# Side-chain swaps in a nanobody directed at a GntR-type HTH domain

The target is the GntR-type HTH domain of an uncharacterized HTH-type transcriptional regulator in the TAR-I ttuE-ttuC' intergenic region of Agrobacterium vitis.

Target sequence: AGRVSAAYHAIRNAIRTNVFPPGYQAAEIEIARQLGMSRTPVHEAMARLQEDGLVRILPKKGIIICAL

Starting nanobody, numbered sequentially along the chain: EVQLVESGGGLVQPGGSLRLSCAASRFPFRNYNMYWVRQAPGKGLEWVSEITAILGVTKYPDSVKGRFTISRDNAKNTLYLQMNSLRPEDTAVYYCAAISVLKPTTPGSLDFDYRGQGTLVTVSS

Predicted structure:
Amino acid sequence: AGRVSAAYHAIRNAIRTNVFPPGYQAAEIEIARQLGMSRTPVHEAMARLQEDGLVRILPKKGIIICAL
Amino acid sequence: EVQLVESGGGLVQPGGSLRLSCAASRFPFRNYNMYWVRQAPGKGLEWVSEITAILGVTKYPDSVKGRFTISRDNAKNTLYLQMNSLRPEDTAVYYCAAISVLKPTTPGSLDFDYRGQGTLVTVSS
Repeated sequence: AGRVSAAYHAIRNAIRTNVFPPGYQAAEIEIARQLGMSRTPVHEAMARLQEDGLVRILPKKGIIICAL
Repeated sequence: EVQLVESGGGLVQPGGSLRLSCAASRFPFRNYNMYWVRQAPGKGLEWVSEITAILGVTKYPDSVKGRFTISRDNAKNTLYLQMNSLRPEDTAVYYCAAISVLKPTTPGSLDFDYRGQGTLVTVSS
């Protein structure tokens, strides 16, 4: 609940400030490691980020930051 | 050129405390996961602490957990290590190191983008 929202906002802010630039590709577990969270809330946050057009989920590989 | 310059090392008695600093320049410090690693005489490198760039998450191996505290000040481009309850086995050259947030990492990784020249900490009676 709160951890999914925290993951969502942290990742969105990293994208917004170009810390994670377009084309950056990472496993969800690596992103979870950097946020100090388990993979589950990060995975759930990715669905929201994809709906927003900020990431694309790559089956079995993680995510990629969208251009634009 | 990129610089990482450690300071604060010295001779301290067992049980004592010491605070290391690492002044960083000429790279985007806030976009890097930062590390302290150490090398004891005759041994290889051992990671000592990590602080992540994005949320400042700290991590420690069991050998130092509860005794060492890593912190960073992005406004001053400075990394710190507070070392308490020092033991003789903590004697080592301590290095500040950096890995881009864009590189995958694992705990204990020694493939740093940048590493400083080190500061000597000696814990002895």

All structures and effects on binding described here are computational judgments of a predicted interface, and none has been measured.

1. With the L55M swap in CDR2, binding is expected to increase slightly relative to the starting design. The leucine lies against target A10 and L35, and methionine keeps both contacts while also reaching target M37. The longer, more flexible side chain probably covers this hydrophobic patch a little better. L55M is carried forward.

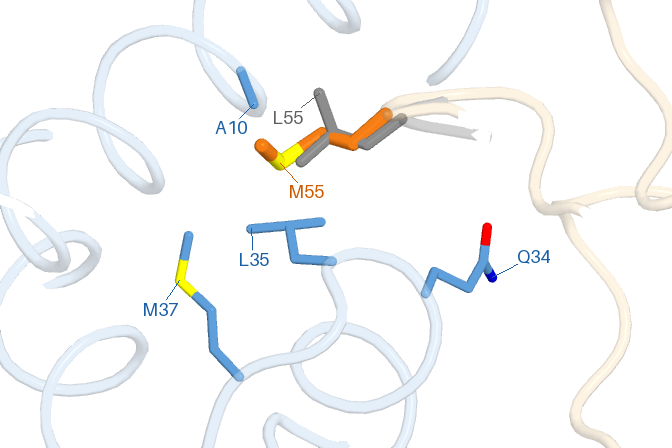
The L55M swap beside target A10, Q34, L35 and M37, with the old side chain in gray, the new one in orange and target residues in blue. Here and below, any dashes link polar atoms that lie close in one sampled model; the text follows the consensus of the predictions, so the two can differ.

2. Carrying N31Y in CDR1 and V57T in CDR2, the binder is impaired in predicted binding relative to the best design so far. N31 only grazes target V19, whereas tyrosine rests on it and hydrogen-bonds to the backbone of target T17. Threonine 57 stays against target G36 but trades valine's nonpolar contact with L35 for hydrogen bonds to the Q34 and L35 backbone. The added bonds do not explain the decline, and both swaps are dropped.

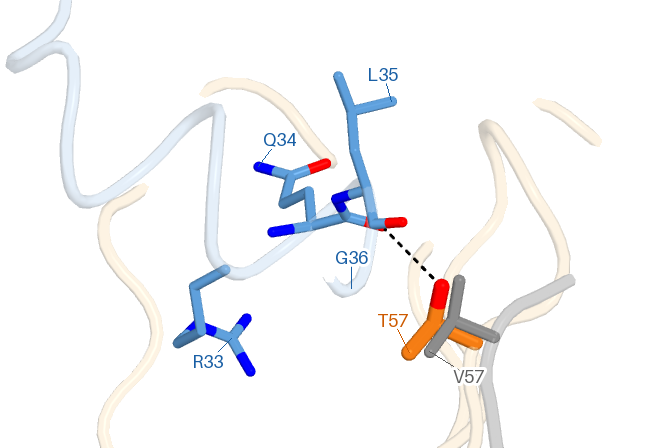
The V57T swap with target R33, Q34, L35 and G36.

3. Upon V57T alone, the complex is predicted to form about as readily as with the best design so far. A hydrogen bond to the backbone of target L35 replaces the packing against that residue, apparently an even exchange, and the contact with target G36 remains. This suggests that the previous loss comes from N31Y or from the pairing. Valine stays.

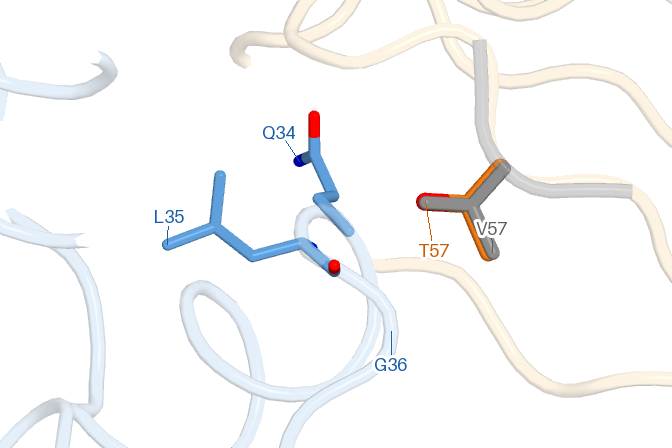
The V57T swap with target Q34, L35 and G36.

4. Carrying E50D and V57Y in CDR2, the nanobody is expected to bind much like the best design so far. Aspartate, a methylene shorter than glutamate, gives up the salt bridge to target R33, and tyrosine touches target G36 but no longer L35. Elsewhere, binder R30 gains a hydrogen bond to target T17, while binder V101 loses its backbone bond to target Y24. Such gains and losses may cancel, and the variant is not kept.

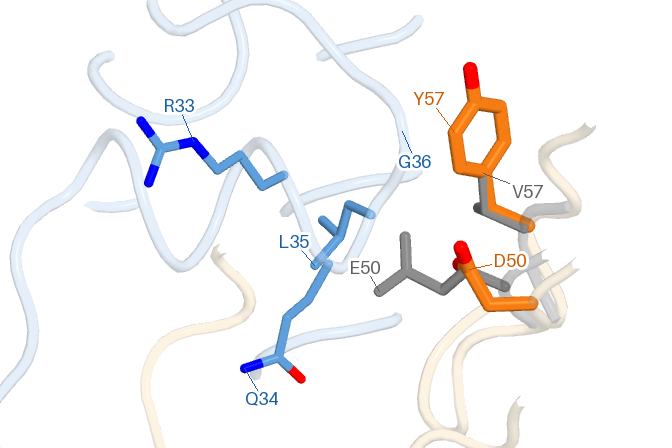
The V57Y and E50D swaps with target R33, Q34, L35 and G36.

5. What happens to predicted binding with E50D and the CDR3 swap T105Y is that it goes up. Position 50 again loses its salt bridge to target R33. T105 hydrogen-bonds to that arginine and, through its backbone, to target E30; tyrosine makes backbone bonds to both and lies against target R33 and Q34. An aromatic ring suits the flat ends and aliphatic stems of these side chains, although neither swap can be credited separately. Both are carried forward.

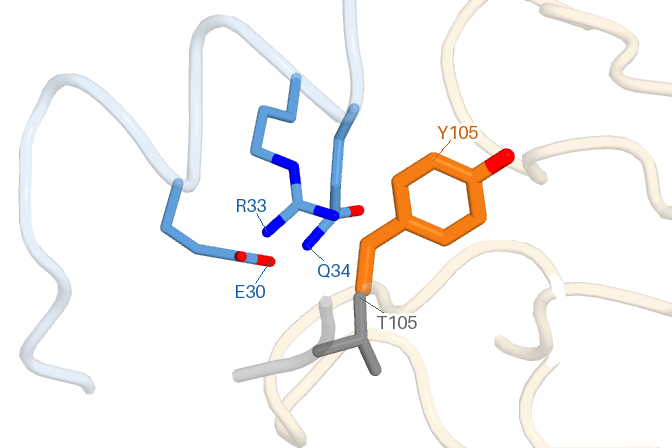
The T105Y swap with target E30, R33 and Q34.

6. I54M and M55I in CDR2 give what is predicted to be a poorer binder than the best design so far. Methionine 54 keeps isoleucine's contacts with target A10 and F20 and adds I11, Q34 and L35. Isoleucine 55 holds target L35 but loses A10. A β-branched residue may fit poorly at 55, or the longer side chain at 54 may crowd its neighbors. Neither swap is kept.

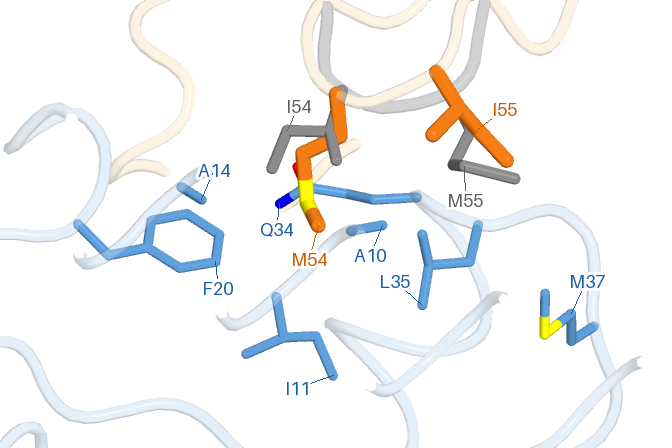
The I54M and M55I swaps with target A10, I11, A14, F20, Q34, L35 and M37.

7. Once P104N is introduced in CDR3, binding is expected to decrease sharply relative to the best design so far. Proline only brushes target E30, and asparagine is similarly peripheral to target Q25, A26 and E30. The neighboring binder Y105, however, no longer lies against target R33 and Q34. Because proline restricts the backbone, it plausibly holds the loop in a useful shape. P104 is retained.

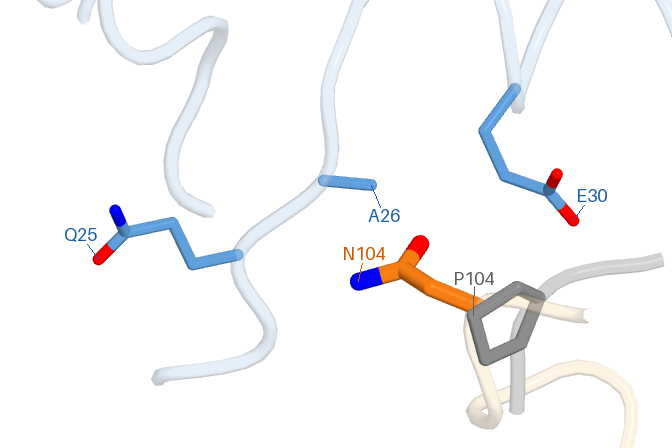
The P104N swap with target Q25, A26 and E30.

8. With K103R and the reversion Y105T in CDR3, the binder is weaker in modelled binding than the best design so far. Neither lysine nor arginine at 103 makes more than glancing contact. Threonine loses tyrosine's contact with target Q34 but hydrogen-bonds to target E30 and R33, and binder D50 now forms a salt bridge with that arginine. Binder N31 leaves target V19. These mixed changes offer no clear cause, and the variant is set aside.

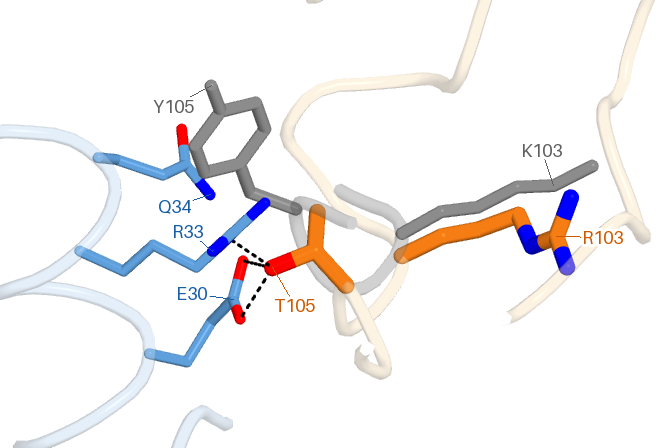
The Y105T and K103R swaps with target E30, R33 and Q34.

9. Upon V57R and Y105T, the complex is predicted to form far less readily than with the best design so far. Arginine 57 hydrogen-bonds to the backbone of target G36, but loses valine's contact with L35 and brings a positive charge close to target R3. Threonine 105 leans on target E30 instead of R33 and Q34. Repulsion between the arginines is a reasonable explanation, though V57R is not tested alone. Both swaps are discarded.

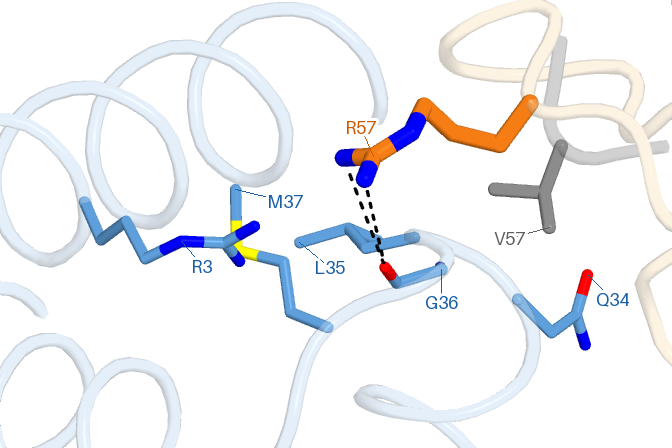
The V57R swap with target R3, Q34, L35, G36 and M37.

10. Carrying V57H in CDR2 and P107W in CDR3, the nanobody is computed to bind worse than the best design so far. Histidine keeps the contact with target G36 and loses L35, while tryptophan settles against target R33, which proline scarcely reaches. Earlier variants lose the same L35 contact without an overall penalty, so the cost may lie in histidine itself or in replacing a loop proline with a bulky ring. Neither swap is adopted.

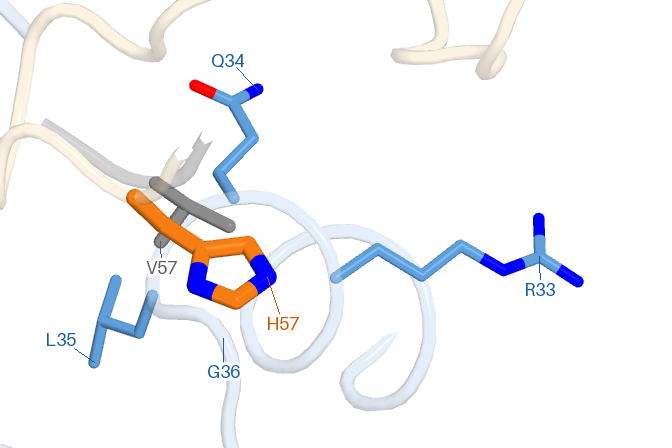
The V57H swap with target R33, Q34, L35 and G36.

11. With Y105P and T106S in CDR3, predicted binding goes down. Proline still touches target R33, but the contact with Q34 and the backbone hydrogen bonds to E30 and R33 disappear. Serine 106 has no stable contact, where threonine skims target R33. Proline lacks an amide hydrogen and constrains the chain, which could account for the lost bonds, although T106S may contribute. The best design so far is unchanged.

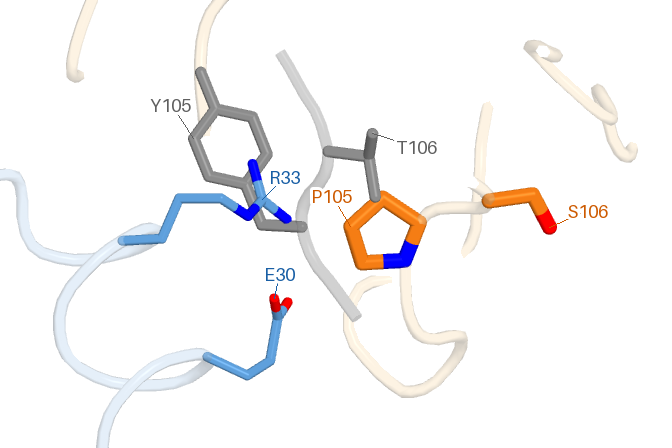
The Y105P and T106S swaps with target E30 and R33, the old binder laid onto the new pose.

12. K103R alone makes the nanobody, by prediction, a slightly poorer binder than the best design so far. Both side chains sit at the fringe of target E30 and Q34, so direct contacts do not explain the difference. Small shifts elsewhere go both ways, with binder I54 gaining target V19 as binder N31 loses it. Lysine stays.

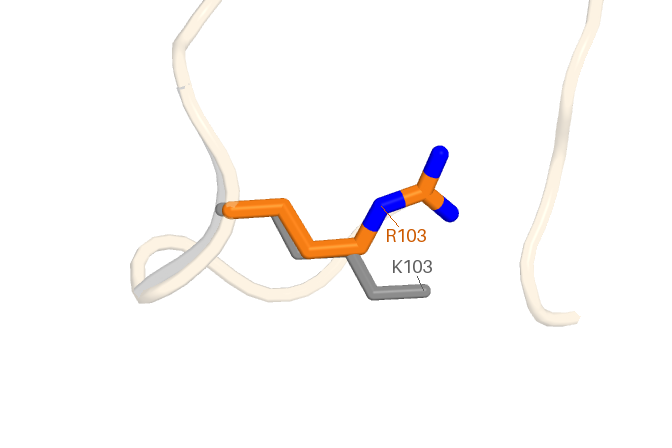
The K103R swap, with no target residue close enough to be drawn.

13. Once T52L in CDR2 is combined with Y105T, binding is expected to increase relative to the best design so far. Leucine gives up T52's hydrogen bond to the backbone of target Q34 and sits loosely along target R33 to G36. Threonine 105 exchanges tyrosine's contacts with target R33 and Q34 for packing and a further hydrogen bond at E30. Binder N33 now hydrogen-bonds to target Q34, and binder M55 regains target M37. Since Y105T also appears in variants that lose ground, leucine may be what helps, but it is not isolated and its sparse contacts give no reason. Both swaps are carried forward.

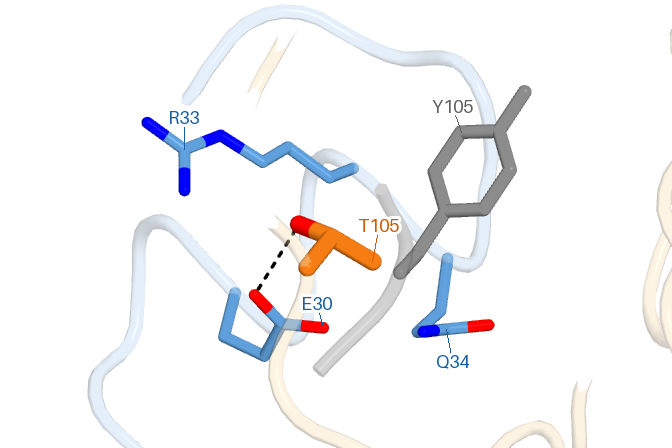
The Y105T swap with target E30, R33 and Q34.

14. Carrying L102I in CDR3, the binder is about unchanged in predicted binding relative to the best design so far. Leucine spans target F20, P21 and Y24, whereas isoleucine meets only Y24. That contact may be sufficient at this position. Leucine is retained.

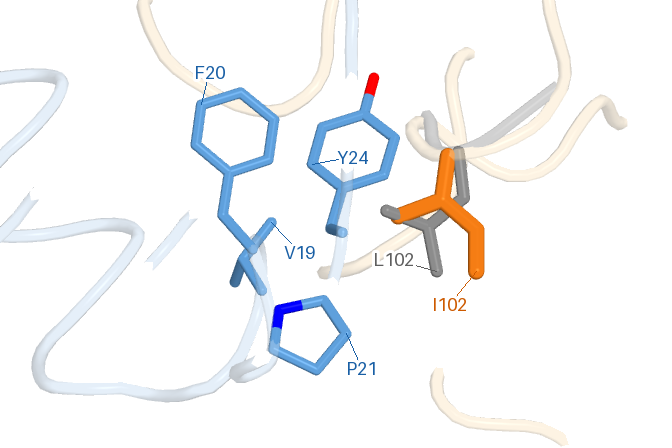
The L102I swap with target V19, F20, P21 and Y24.

The best design overall is variant 13, which differs from the start by E50D, T52L and L55M, position 105 having returned to threonine. It is predicted to bind far better than the starting nanobody, and its interface is modelled with confidence.

Final sequence: EVQLVESGGGLVQPGGSLRLSCAASRFPFRNYNMYWVRQAPGKGLEWVSDILAIMGVTKYPDSVKGRFTISRDNAKNTLYLQMNSLRPEDTAVYYCAAISVLKPTTPGSLDFDYRGQGTLVTVSS

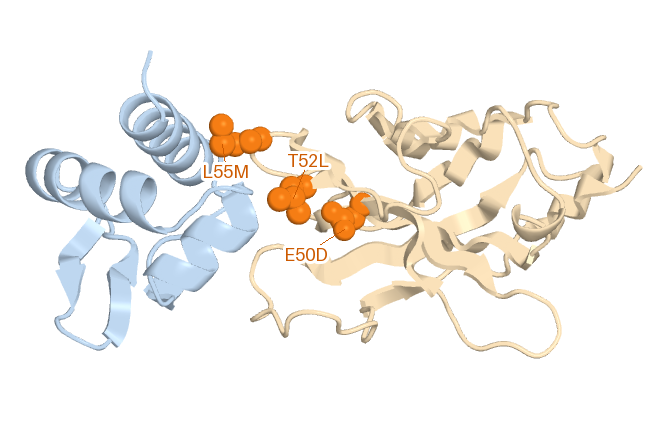
The whole final complex, with the target in pale blue, the binder in pale orange and the side chains changed by E50D, T52L and L55M as orange spheres.

The predictions favor a binder that covers the target's hydrophobic surface with nonpolar side chains. Binder I54 meets target V19, F20 and L35, binder M55 reaches A10, L35 and M37, and binder L102 lies across F20, P21 and Y24. Methionine has a slight edge over leucine at 55, while leucine and isoleucine serve about equally at 102. Alongside these, binder N31 touches target V19 and binder V57 touches target G36.

The favored polar contacts run from binder N33 and the V101 backbone to target Q34, and from binder position 105 to target E30. Threonine and tyrosine at 105 both preserve backbone hydrogen bonding, and their merit appears to depend on the accompanying swaps. The best combination pairs T105 with L52 and D50, and needs no salt bridge to target R33.

The predictions argue most directly against replacing binder P104 with asparagine, despite its slight contact with the target, and mildly against K103R. On the less certain evidence of paired swaps, they also disfavor a positive charge at binder position 57 near target R3, proline at 105, tyrosine at 31, I54M with M55I, and V57H with P107W.